The target is the bacterial flagellar assembly protein FliW.

Target sequence: MSISLTFAVPPFGLAAAPAFALSPVDGAEGLFTLVGDDARLFLLDAAVHLPSYAPELTDEQAAGLGLTNPADAMLLVVANPGASGTTVNLLAPIVVNARTAVGAQVILEEQDLPLRAELARV

Starting binder sequence: SRETIDFNLEDGEDSTAEIEKYKKGYLVAYRLGDYVVQLDAPKSYSKEQLEEYINEHAEDILEFLNQ

Every structure here, and every gain, loss or tie in binding, is computed rather than measured.

## Candidate 1: Y35H

Binder Tyr35 touches target Phe42 and hydrogen-bonds to Asn80 and the Ala79 backbone. Is Y35H predicted to bind more strongly, more weakly or similarly?

Prediction: Similarly. Histidine keeps Phe42 and trades those bonds for one to target Arg40, apparently an even exchange. The starting design remains the parent, the base for further mutations.

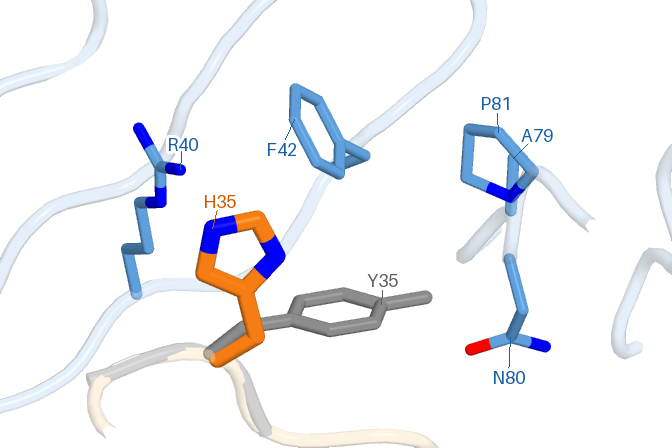
Y35H near target Arg40, Phe42 and Asn80, with the old side chain gray, the new one orange and target residues blue. These views use one predicted model apiece and draw its polar contacts as dashes; only those that persist from model to model count as bonds in the text.

## Candidate 2: D40A

Binder Asp40 touches target Asn89 and Leu91, hydrogen-bonding to the latter's backbone. Does D40A strengthen predicted binding?

Prediction: Yes. Alanine meets target Leu91 and Leu115, and its backbone bonds to Arg116. Removing a charge beside leucines probably helps. D40A joins the parent.

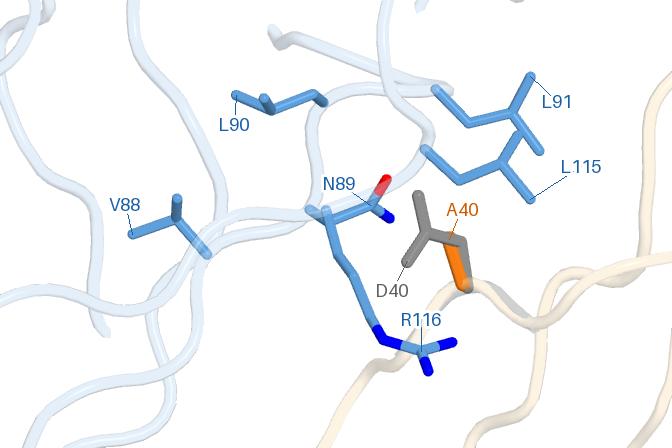
D40A near target Asn89, Leu91, Leu115 and Arg116.

## Candidate 3: Q67D

The binder's terminal Gln67 grazes target Ala83 and Arg121. Does Q67D make the modelled binder less sticky?

Prediction: No, about equally sticky. Aspartate forms a salt bridge with target Arg121, perhaps worth little at a mobile chain end. The parent stays.

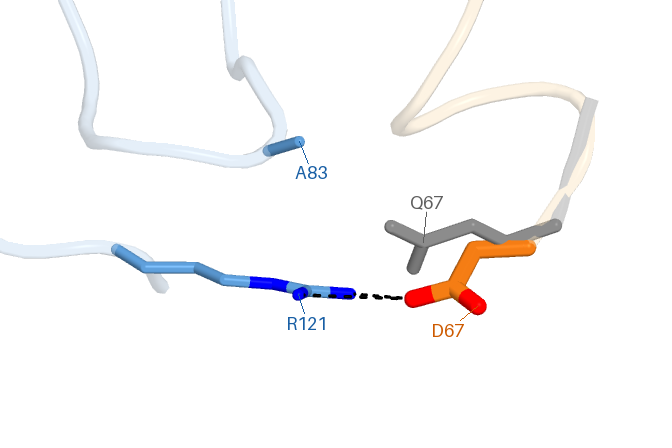
Q67D near target Ala83 and Arg121.

## Candidate 4: D11S

Binder loop residue Asp11 makes no lasting target contact. How does D11S affect computed binding strength?

Prediction: It is essentially unaffected. Serine also stays clear of the target, which likely explains the tie. The parent stays.

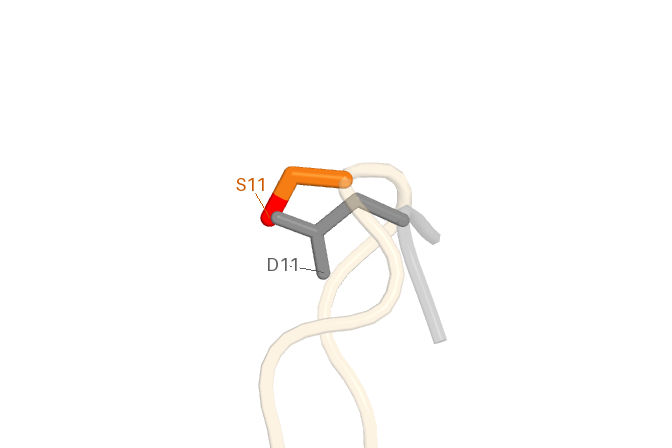
D11S, with no target residue close enough to draw.

## Candidate 5: Q38Y

Binder Gln38, in strand 4, touches target Phe12 and Val78 and hydrogen-bonds to Asn89, Gln105 and the Phe12 backbone. Where does Q38Y fall in the model: stronger, weaker or unchanged?

Prediction: Weaker. Tyrosine adds contact with target Leu41 but loses the bonds to Asn89 and Gln105, suggesting that polar pairing outweighs bulk here. Gln38 stays.

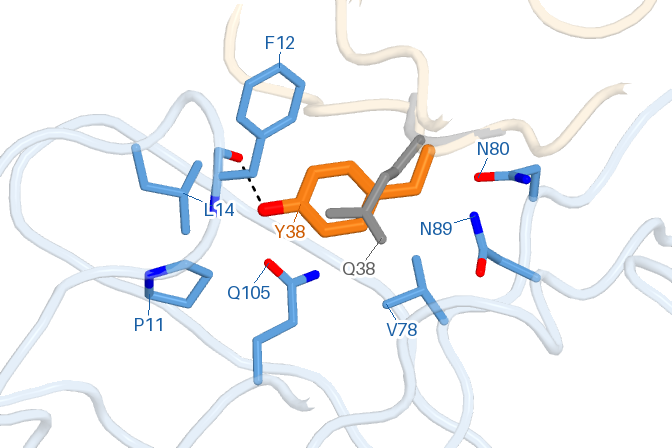
Q38Y near target Phe12, Val78, Asn89 and Gln105.

## Candidate 6: E20D, Q38K, E63K

Binder Glu20 touches target Phe12, Glu63 touches Ala83, and Gln38 makes the bonds just described. Are these mutations expected to tighten the binder's hold?

Prediction: No, it gets much weaker. Asp20 keeps its contact, Lys63 largely withdraws, and Lys38 loses the bond to target Asn89. A charge in that polar site may be costly, though no mutation is isolated. None is kept.

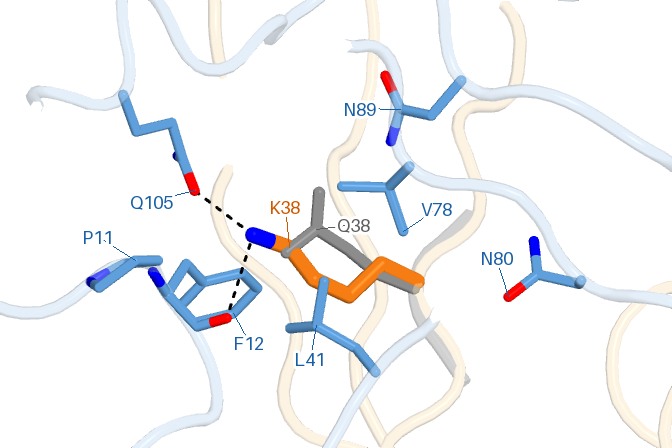
Q38K near target Phe12, Asn89 and Gln105.

## Candidate 7: A40V

Binder Ala40 rests against target Leu91 and Leu115. Is the A40V variant predicted to be less sticky?

Prediction: No, about equally sticky. Valine keeps both leucines and reaches target Asn89, so either small nonpolar side chain seems adequate. Ala40 stays.

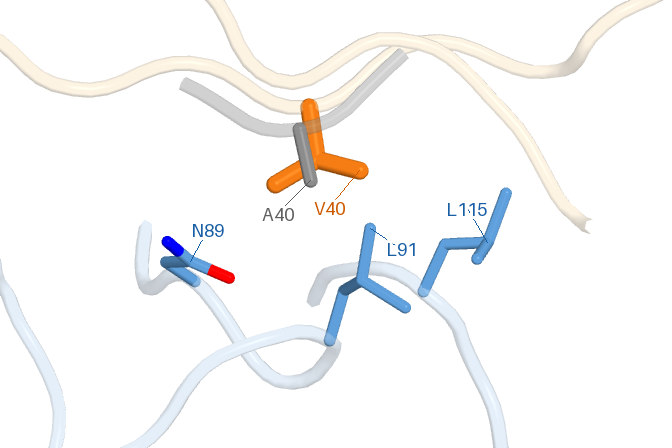
A40V near target Asn89, Leu91 and Leu115.

## Candidate 8: Y35V

In the current parent, binder Tyr35 touches target Arg40 and Phe42 without its original hydrogen bonds. What is the modelled impact of Y35V?

Prediction: Binding strength increases. Valine has the same partners, so contacts do not explain the gain. Its branched shape may suit the strand better than tyrosine or histidine. Y35V is carried forward.

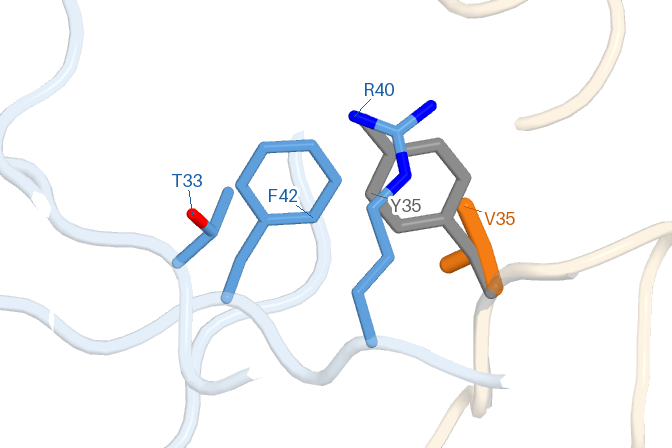
Y35V near target Arg40 and Phe42.

## Candidate 9: Y22V, P42Q, D60S

Binder Tyr22 touches target Ile107 and Glu109, Pro42 touches Leu115, and helix residue Asp60 lies along Gly82 to Ser84, hydrogen-bonding there. Is predicted binding stronger, weaker or unchanged?

Prediction: Weaker. Val22 loses target Glu109, Gln42 only brushes Leu115, and Ser60 keeps the bonds but loses the close fit. Thinner contact across these sites is a plausible cause. The parent stays.

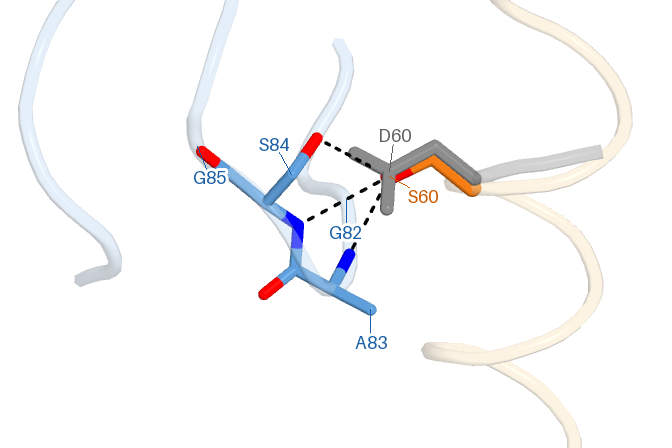
D60S near target Gly82, Ala83 and Ser84.

## Candidate 10: E20K, V36Y, F64Y

Binder Glu20 touches target Phe12, Val36 touches Gly13 and Leu41 while pairing backbones with Arg40, and Phe64 touches Pro81 and Gly82. Does this combination strengthen computed binding?

Prediction: Yes. Tyr36 keeps the pairing, spreads across target Leu14 and Asp37, Ala39, Arg40 and Leu41, and hydrogen-bonds to Asp37. Tyr64 adds Ala83, while Lys20 keeps Phe12. Broader coverage may help, but the credit cannot be divided. All three join the parent.

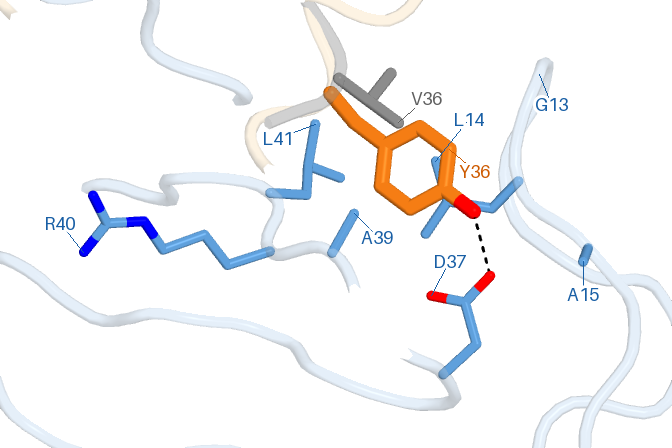
V36Y near target Leu14, Asp37, Arg40 and Leu41.

## Candidate 11: Y22M, V37Y, I61T

Binder Tyr22 touches target Ile107 and Glu109, Val37 grazes Asn80, and Ile61 skims Asn80 to Gly82. Is this variant expected to be less sticky?

Prediction: Yes, less sticky. Met22 adds target Leu91, Tyr37 meets Asn80 and Pro81, and Thr61 bonds to the Pro81 backbone. However, binder Tyr36 loses target Asp37, which may offset these additions. None is kept.

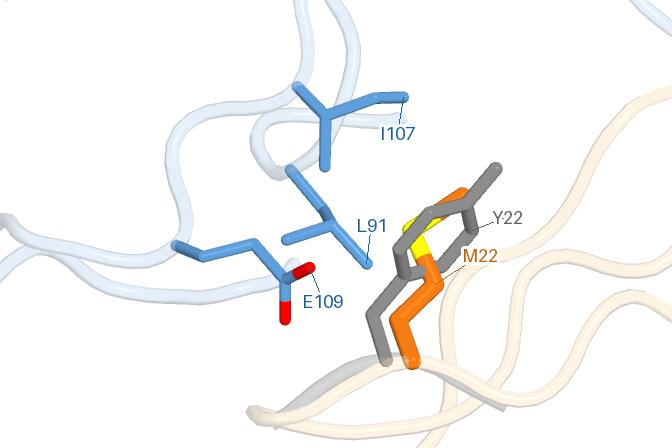
Y22M near target Leu91, Ile107 and Glu109.

## Candidate 12: K24G, V28F

Binder loop residue Lys24 touches target Glu109 and Leu115 and bonds to the Gln111 and Leu113 backbones. Binder Val28 hardly reaches target Phe12. How does this pair affect predicted binding strength?

Prediction: It increases. Neither new residue makes much contact, but binder Leu39 gains target Val88, Asn89 and Arg116. A looser turn or better-filled binder core might reseat strand 4, though neither mutation is tested alone. Both are carried forward.

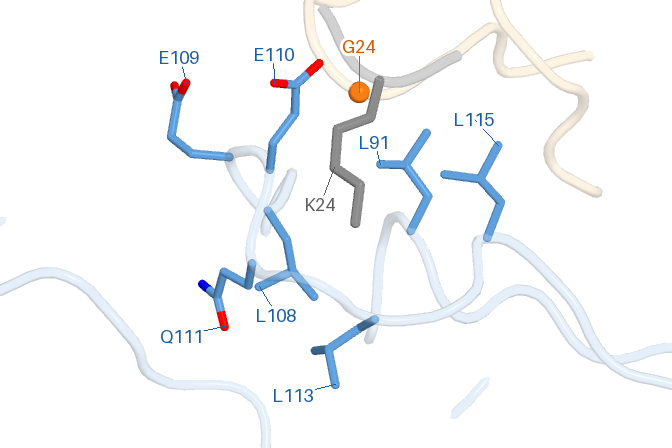
K24G near target Glu109, Gln111, Leu113 and Leu115.

## Candidate 13: G25N, Y36R, P42F

Binder Gly25 grazes target Leu91, Tyr36 covers the patch around Asp37, and Pro42 touches Leu115. Does the model class this variant as stronger, weaker or unchanged?

Prediction: Much weaker. Asn25 meets target Leu91 and Leu115, and Phe42 of the binder shifts to target Arg116. Arg36 retains only target Leu14 and the backbone pairing, while binder Leu39 loses target Thr87 to Asn89. These strand 4 losses probably contribute. The parent stays.

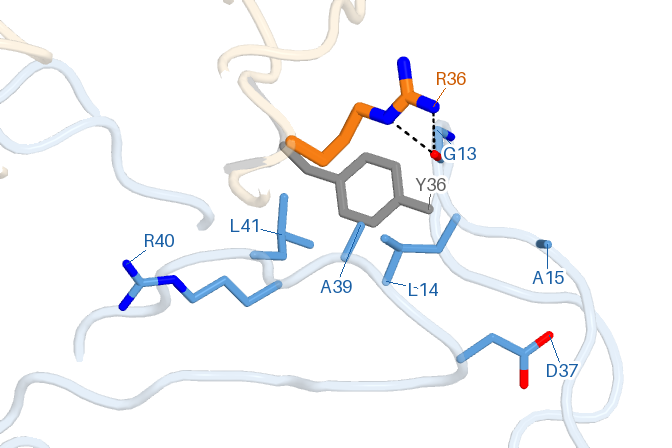
Y36R near target Leu14, Asp37, Arg40 and Leu41.

## Candidate 14: V37Q

Binder Val37 now rests against target Asn80. Does V37Q strengthen the modelled hold?

Prediction: No, it stays roughly where it was. Glutamine only brushes target Asn80, suggesting that this contact matters little. Val37 stays.

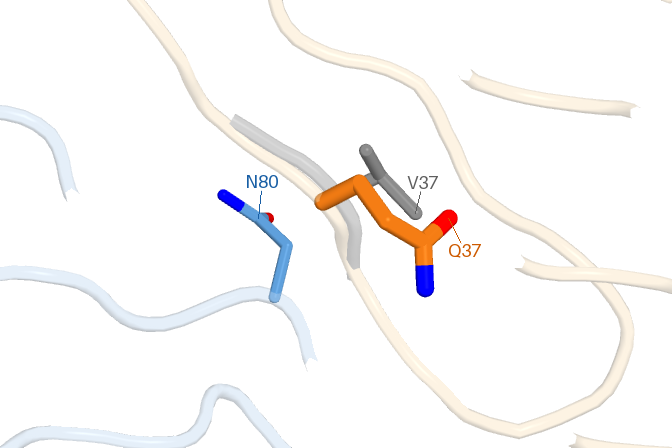
V37Q near target Asn80.

## Candidate 15: L27R, Q38L

Binder Leu27 touches target Phe12, Leu91 and Ala92, while Gln38 bonds to Asn89 and Gln105. Do these mutations reduce predicted stickiness?

Prediction: Yes, greatly. The binder cannot be placed reliably, so new contacts are unknown. Putting charge in a greasy patch and removing a hydrogen-bonding amide could both hurt. Neither is kept.

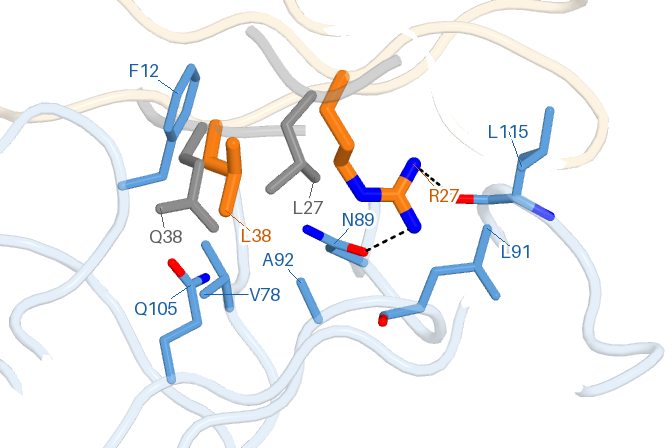
Q38L and L27R with target Phe12, Asn89, Leu91 and Gln105.

## Candidate 16: I19R

Binder Ile19, in strand 2, scarcely contacts target Phe12. What does I19R do to computed binding strength?

Prediction: It falls sharply. Arginine is similarly distant, yet binder Leu39 loses target Thr87 to Asn89. The charge may disturb the binder's own fold. Ile19 stays.

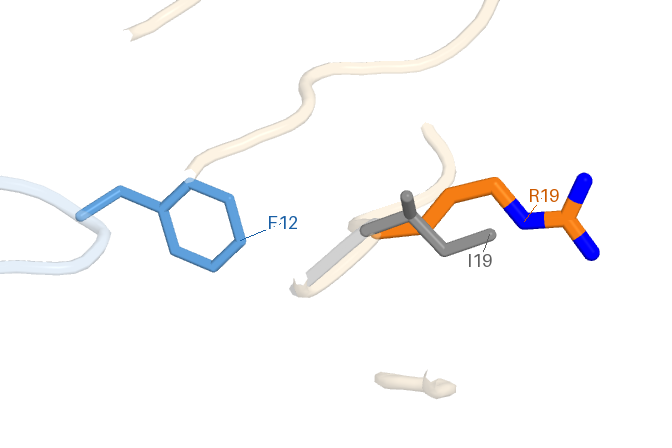
I19R near target Phe12.

## What FliW wants from a binder

The best design is candidate 12, predicted to bind far better than the start, with a confidently modelled interface. It carries E20K, K24G, V28F, Y35V, V36Y, D40A and F64Y.

Final sequence: SRETIDFNLEDGEDSTAEIKKYKGGYLFAYRLGDVYVQLAAPKSYSKEQLEEYINEHAEDILEYLNQ

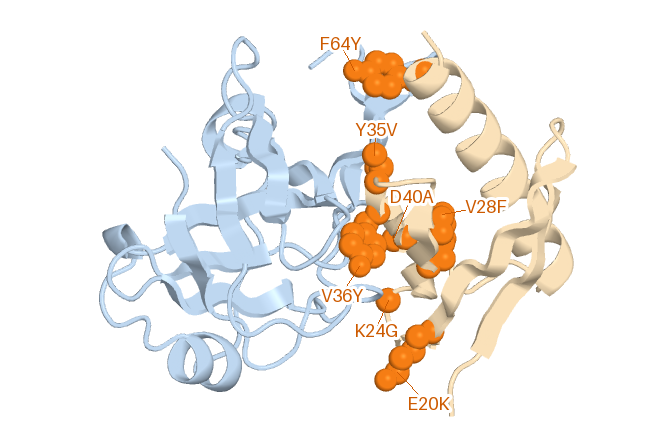
The final complex, with the target pale blue, the binder pale orange and mutated side chains as orange spheres.

The predictions favor an interface centered on binder strand 4: valine at 35, a hydrogen-bonding glutamine at 38 facing target Asn89 and Gln105, and a small nonpolar residue at 40 beside target Leu91 and Leu115. Tyrosine at 36 also appears favored, although it arrives with other mutations.

Around that strand, the best model keeps binder Leu39 against target Thr87 to Asn89, Leu27 against target Phe12 and Leu91, and Asp60 and Tyr64 along target Pro81 to Ser84.

The predictions argue against replacing binder Gln38, putting aspartate at 40, or putting arginine at 19, with less direct evidence against arginine at 27 and 36. The single mutations at 11, 37 and 67 make little predicted difference.